Client: My target is a 4'-phosphopantetheinyl transferase family protein from Pseudoflavonifractor phocaeensis, possibly just one domain of it.

Target sequence: MGADRIPAAIFRAPFSEGGPGSHALLLRAASRYSGLSPAALGELRTGPWGKPSFSQVPSLHFSLTHSGQWWLCAFASVPLGLDLQIHRSHADPGRLSRRFFHPREDAWLAQNRYRDFFDVWCAKESWVKYTGHGFFDDPATFSVVDEAGNFPALEGVRLRLLPFAPGYSLCLCAREETVVEWHDL

Starting design, a 71-residue minibinder: MDAFREWLKRLRDSSDDPEIRDLVRKGFRLLEMIEQFAESLGDDNSSSVQEFRQDLRQVKARINKILREQR

A model of the two together, with the target as the first chain:
Amino acid sequence: MGADRIPAAIFRAPFSEGGPGSHALLLRAASRYSGLSPAALGELRTGPWGKPSFSQVPSLHFSLTHSGQWWLCAFASVPLGLDLQIHRSHADPGRLSRRFFHPREDAWLAQNRYRDFFDVWCAKESWVKYTGHGFFDDPATFSVVDEAGNFPALEGVRLRLLPFAPGYSLCLCAREETVVEWHDL
Amino acid sequence: MDAFREWLKRLRDSSDDPEIRDLVRKGFRLLEMIEQFAESLGDDNSSSVQEFRQDLRQVKARINKILREQR
Repeated sequence: MGADRIPAAIFRAPFSEGGPGSHALLLRAASRYSGLSPAALGELRTGPWGKPSFSQVPSLHFSLTHSGQWWLCAFASVPLGLDLQIHRSHADPGRLSRRFFHPREDAWLAQNRYRDFFDVWCAKESWVKYTGHGFFDDPATFSVVDEAGNFPALEGVRLRLLPFAPGYSLCLCAREETVVEWHDL
Repeated sequence: MDAFREWLKRLRDSSDDPEIRDLVRKGFRLLEMIEQFAESLGDDNSSSVQEFRQDLRQVKARINKILREQR
């Protein structure tokens, strides 16, 4: 079991208006992860649901996210979803949850005055990115929490809240066998 | 966004095609999410808001494909 671990390499970089754009950062991170030049990676192609892939290396799975001051991208040999969300003090999480989340999620979040809203949001986003269907599937129609507020495993896939930085939520959706490896870009 | 919303309204009022009607509902839902999350998040560079906008472009492209095939 331990010998069957699959790396999930998460690259992180500062993200600011004066710095490199998201596409440039993606190419740098993908090249470092794969050892391939941008030419060898090929063009970014969009699947039928909008999920991007490198045309010459479709087995290179990745999930890109940026929020606030940070850009992240996870890479693996298996599908994954990664989402980063800065906590905004003026957000109205109760309004968003009641309008857009599954009733089970809203009921659970309401117990603690929506303290964990961004964690649930990140988990939902990471799941949607893992499936690759975007928000064509209405987020109110599925729940990432069970009745106890835990993130249940689904067919060997886990939602894992990862420590990152104060005021941020970060969630990885991937197979149970994946092991996070951090890289600074 | 205002022009796209008006376009969806015209399609809703004029089309009986079930596939178009489903896409129009999804389009309105996505517009609502963009508006509500942009207000709450306050971060125009958030990848989540950009992903909603990408999904909206896919809705538009799919509707336009159906309309071209019906001509």

What is the site like?

Consultant: The target presents nonpolar L96, F100, F118, W121, F135 and F136, with polar T65, H66, Q85, R99, E125, K129 and D138 among them. The binder meets it through helices 2 and 3 and the loop between. The structures are models, so every effect on binding is an estimate that no experiment has checked.

Client: The first step makes two replacements in binder helix 2, L23F and E39D. What happens?

Consultant: Predicted affinity falls, so the start remains the working design. F23 rests on target F136, which leucine only grazes, but D39 loses the backbone hydrogen bond to target H90. The salt bridge from binder D43 to target R88 also goes, so the losses may outweigh the added packing.

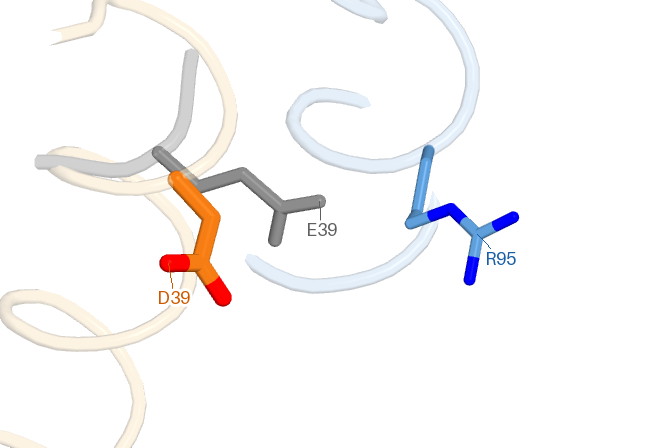
E39D beside target R95, with the old side chain gray, the new one orange and the target blue. These views use one predicted model apiece and draw its polar contacts as dashes; only those that persist from model to model count as bonds in the text.

Client: What about D55S and Q58V in helix 3?

Consultant: This is expected to be a stronger binder, and it becomes the working design. S55 keeps aspartate's hydrogen bond to the target F135 backbone and also packs against that residue. V58 touches target W49 as well as F136. Compact, uncharged side chains plausibly suit this aromatic patch, although binder E51 loses its salt bridge to target K129.

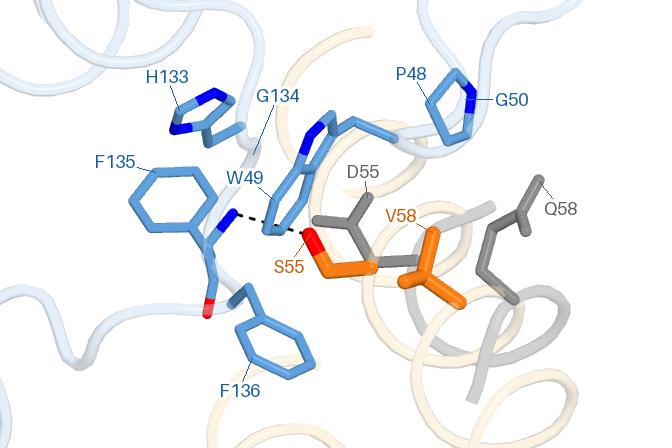
D55S and Q58V with target W49, F135 and F136.

Client: Next are S47L and E51W, also in helix 3.

Consultant: The model makes this far less likely to bind, and both are dropped. W51 spreads across target G50, K51, K129, G132 and G134. L47 still touches target T65 and H66, but loses all of serine's hydrogen bonds to them. Extra surface probably cannot replace that polar anchoring.

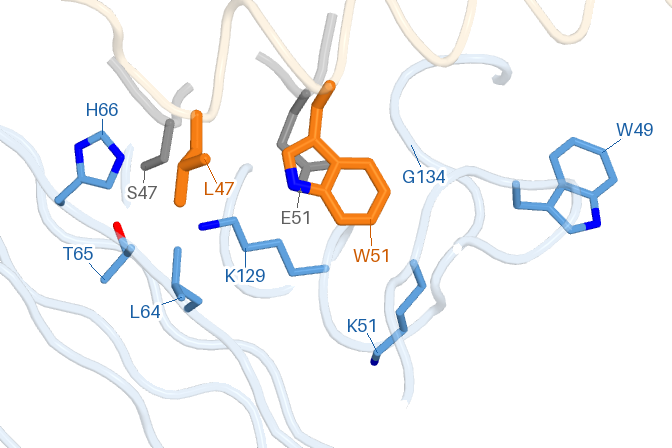
S47L and E51W with target T65, H66, K129 and G134.

Client: And S47F with V59F?

Consultant: The pair is computed to be unfavorable and is not kept. F47 reaches target L64 and K129 and retains the backbone-to-backbone bond with H66, but serine's other hydrogen bonds vanish. F59 merely touches target F136, as valine does. Losing the hydroxyl at 47 is again a plausible cost.

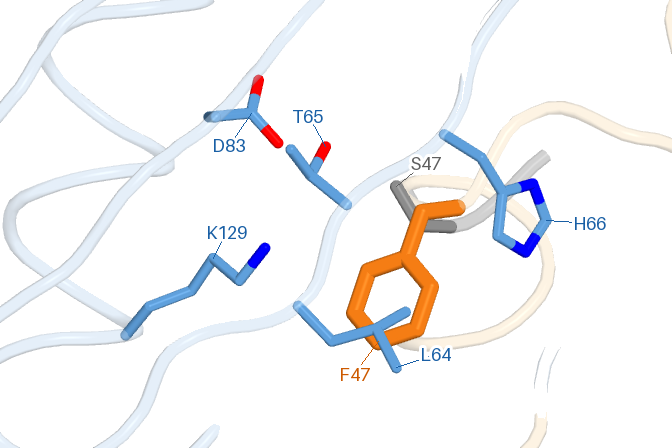
S47F with target L64, T65, H66 and K129.

Client: How do N45D in the loop and F52I in helix 3 fare?

Consultant: Predicted affinity rises, and both join the working design. Residue 45 only brushes target H66 either way. I52 keeps phenylalanine's contact with target F135 but leaves W121, while binder M33 regains packing on F135. A smaller side chain may let its neighbors settle, though the contacts do not clearly explain the gain.

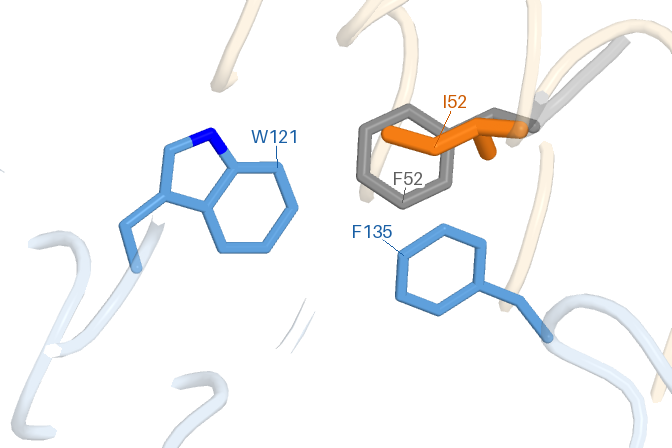
F52I with target W121 and F135.

Client: Then S40Q in helix 2 and Q50E in helix 3?

Consultant: Predicted affinity is about level, so the working design stands. Q40 keeps serine's contacts with target A91 and L96 and adds a hydrogen bond to the D92 backbone. E50 gives up a faint touch on target H66. An extra hydrogen bond need not pay, since polar groups must shed water to form it.

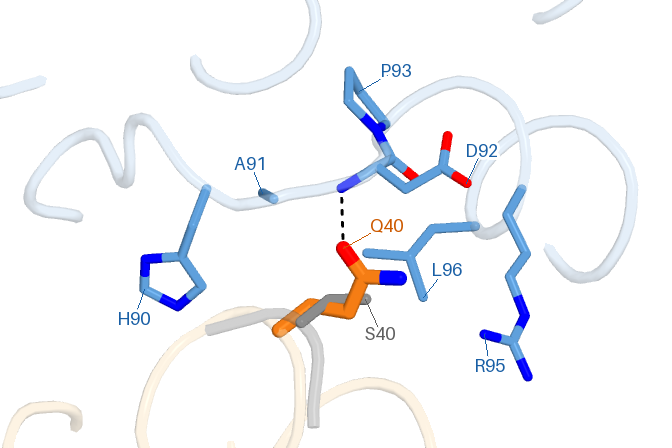
S40Q with target A91, D92 and L96.

Client: What do E32L and F37Y do in helix 2?

Consultant: They give what is expected to be a weaker binder, and are set aside. L32 packs against target R99 and F100 but cannot form glutamate's salt bridge to R99. Y37 meets the same target L96, F100 and W121 as phenylalanine, bringing a hydroxyl into nonpolar surroundings. Either change could be responsible.

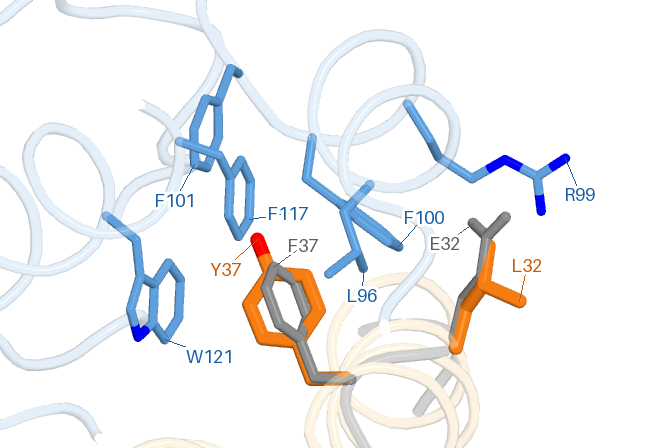
E32L and F37Y with target L96, R99, F100 and W121.

Client: Consider K26L in helix 2 with G42Y in the loop.

Consultant: The model finds this about as likely to bind, and neither is adopted. L26 lies against target F136 just as lysine does, and Y42 packs on target H90, which glycine hardly reaches. Both positions appear tolerant of these changes.

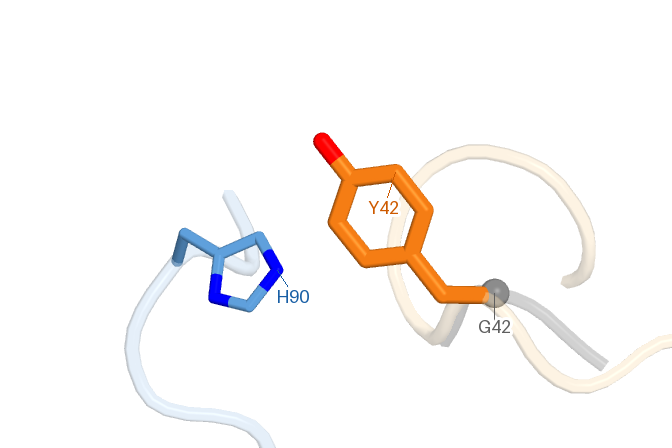
G42Y with target H90.

Client: What about L30Y and F37K, both in helix 2?

Consultant: Predicted affinity falls sharply, so the working design stays. Y30 keeps leucine's packing on target F135 and adds hydrogen bonds to the F135 and F136 backbone. K37 forms a salt bridge with target E125 and still touches W121, but abandons L96 and F100. A charge is probably a poor substitute for a ring in this greasy pocket.

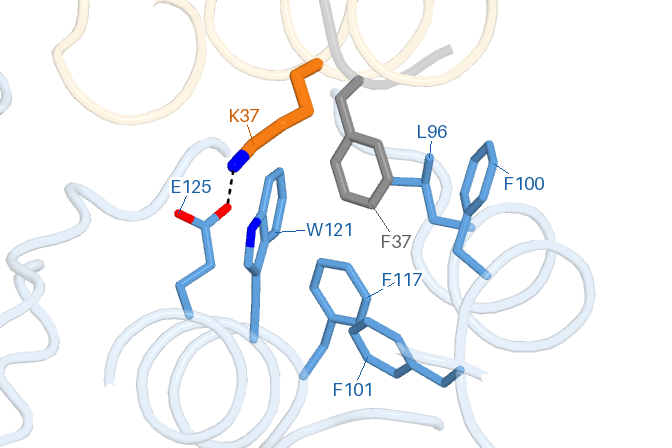
F37K with target L96, F100, W121 and E125.

Client: And R29L with E39R, along the same helix?

Consultant: The computed effect is neutral, and the pair is left out. L29 still packs on target F100, losing arginine's salt bridge to D138 and hydrogen bond to the R99 backbone. It also removes a positive charge near R99, which may compensate. R39 makes a backbone hydrogen bond to target H90, where glutamate now has only a glancing contact.

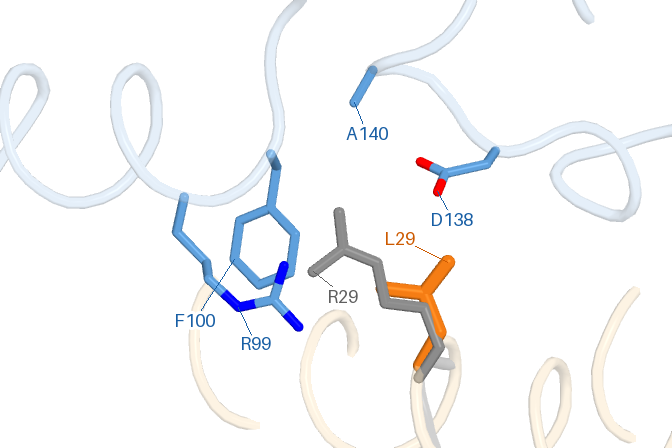
R29L with target R99, F100 and D138.

Client: Next come L41G in helix 2 and S48P in helix 3.

Consultant: These are computed to be strongly unfavorable and are discarded. G41 loses leucine's packing on target Q85 and F118, and its backbone bond shifts from R88 to H90. Proline touches target W121 and E125 but lacks serine's hydrogen bond to Q85. Binder S47 also loses bonds to target T65 and H66, suggesting that the whole turn is disturbed.

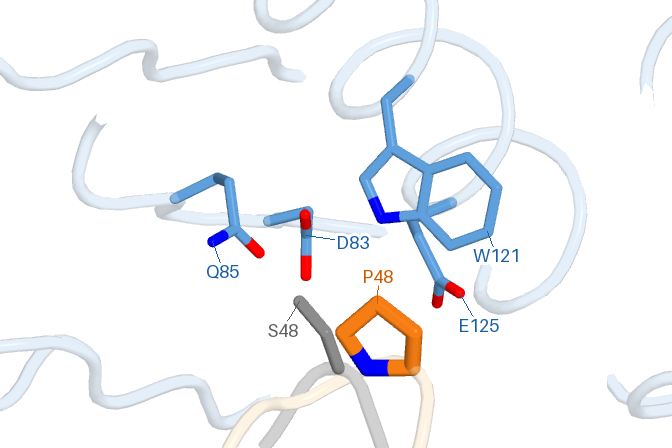
S48P with target Q85, W121 and E125.

Client: How about R29E and L30V in helix 2?

Consultant: By the model, this is less likely to bind, so neither carries forward. E29 loses arginine's contacts and faces target D138 with a like charge, while V30 no longer reaches target F135. Since leucine at 29 appears tolerated, repulsion or the shorter residue 30 is a likelier cause than the missing salt bridge.

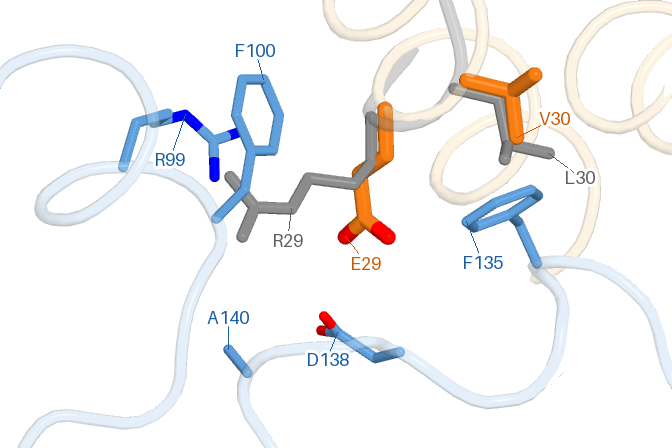
R29E and L30V with target R99, F100, F135 and D138.

Client: And F37L with S40T, in that helix too?

Consultant: Predicted affinity barely moves, leaving the working design as it is. L37 retains contact with target L96, F100 and W121. T40 keeps target L96 and trades A91 for H90 and F118. Position 37 seems to need nonpolar bulk more than an aromatic ring.

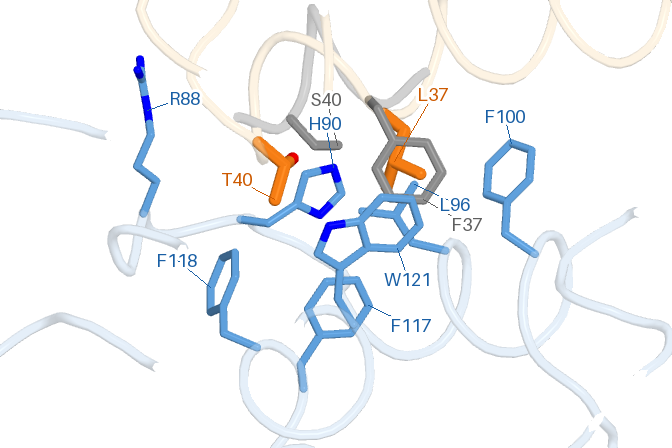
F37L and S40T with target H90, L96, F100, F118 and W121.

Client: What if R29L is paired with Q50M?

Consultant: It is expected to bind about equally well, and is not taken up. L29 again exchanges arginine's polar bonds for packing on target D138, while keeping F100. M50, like glutamine, scarcely meets target H66. This supports the idea that arginine at 29 is dispensable.

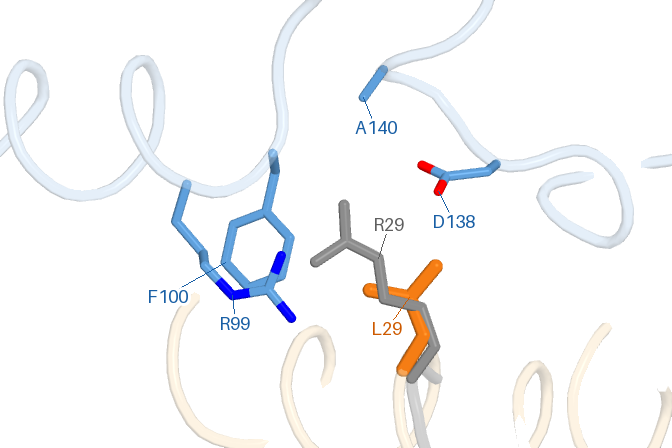
R29L with target R99, F100 and D138.

Client: What follows from K26Y in helix 2 and S48I in helix 3?

Consultant: A much weaker binder is expected, and both are dropped. Y26 keeps lysine's contact with target F136 and adds backbone hydrogen bonds to F135 and F136. I48 packs on target W121, E125 and F135 but loses serine's bond to Q85, and binder S47 loses its bonds to target H66. The resemblance to proline suggests that position 48 needs to stay small and polar.

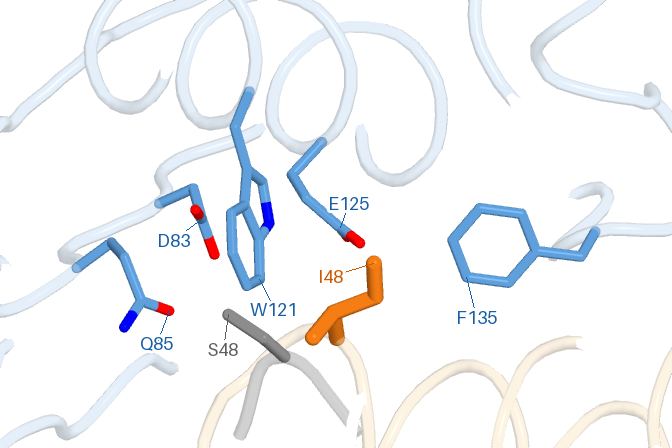
S48I with target Q85, W121, E125 and F135.

Client: And F37G in helix 2 with V58A in helix 3?

Consultant: Predicted affinity drops steeply, and the working design is unchanged. G37 only skims target L96, leaving F100 and W121, while A58 loses valine's packing on target W49 and F136. Both nonpolar patches are probably underfilled, and glycine may also loosen the helix.

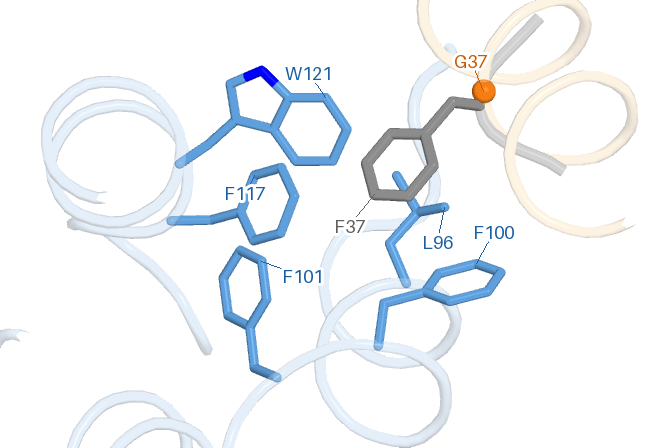
F37G with target L96, F100 and W121.

Client: Which design comes out best overall?

Consultant: The one carrying N45D, F52I, D55S and Q58V. It is expected to be a stronger binder than the start, and its interface is modeled with confidence.

Final design: MDAFREWLKRLRDSSDDPEIRDLVRKGFRLLEMIEQFAESLGDDDSSSVQEIRQSLRVVKARINKILREQR

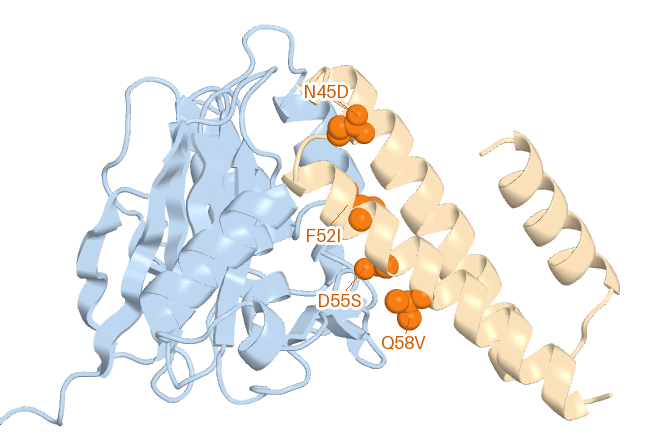
The final complex, with the target pale blue, the binder pale orange and side chains that differ from the start as orange spheres.

Client: So what does this target want from a binder?

Consultant: The predictions favor two nonpolar patches with a polar anchor between them, though paired replacements leave individual credit uncertain. In helix 2, they favor phenylalanine or leucine at 37 against target L96, F100 and W121, with L30, M33 and L41 retained and E32 paired with target R99. In helix 3, they favor compact I52, S55 and V58 around target F135, F136 and W49. The anchor is binder S47 and S48, hydrogen bonded to target T65, H66 and Q85.

Binder positions 40, 42 and 50 look more forgiving, as does leucine at 26 or 29. The predictions argue against replacing either anchor serine with a nonpolar residue, putting charge or glycine at 37, trimming the side chains at 30, 41 or 58, and facing target D138 with an acid.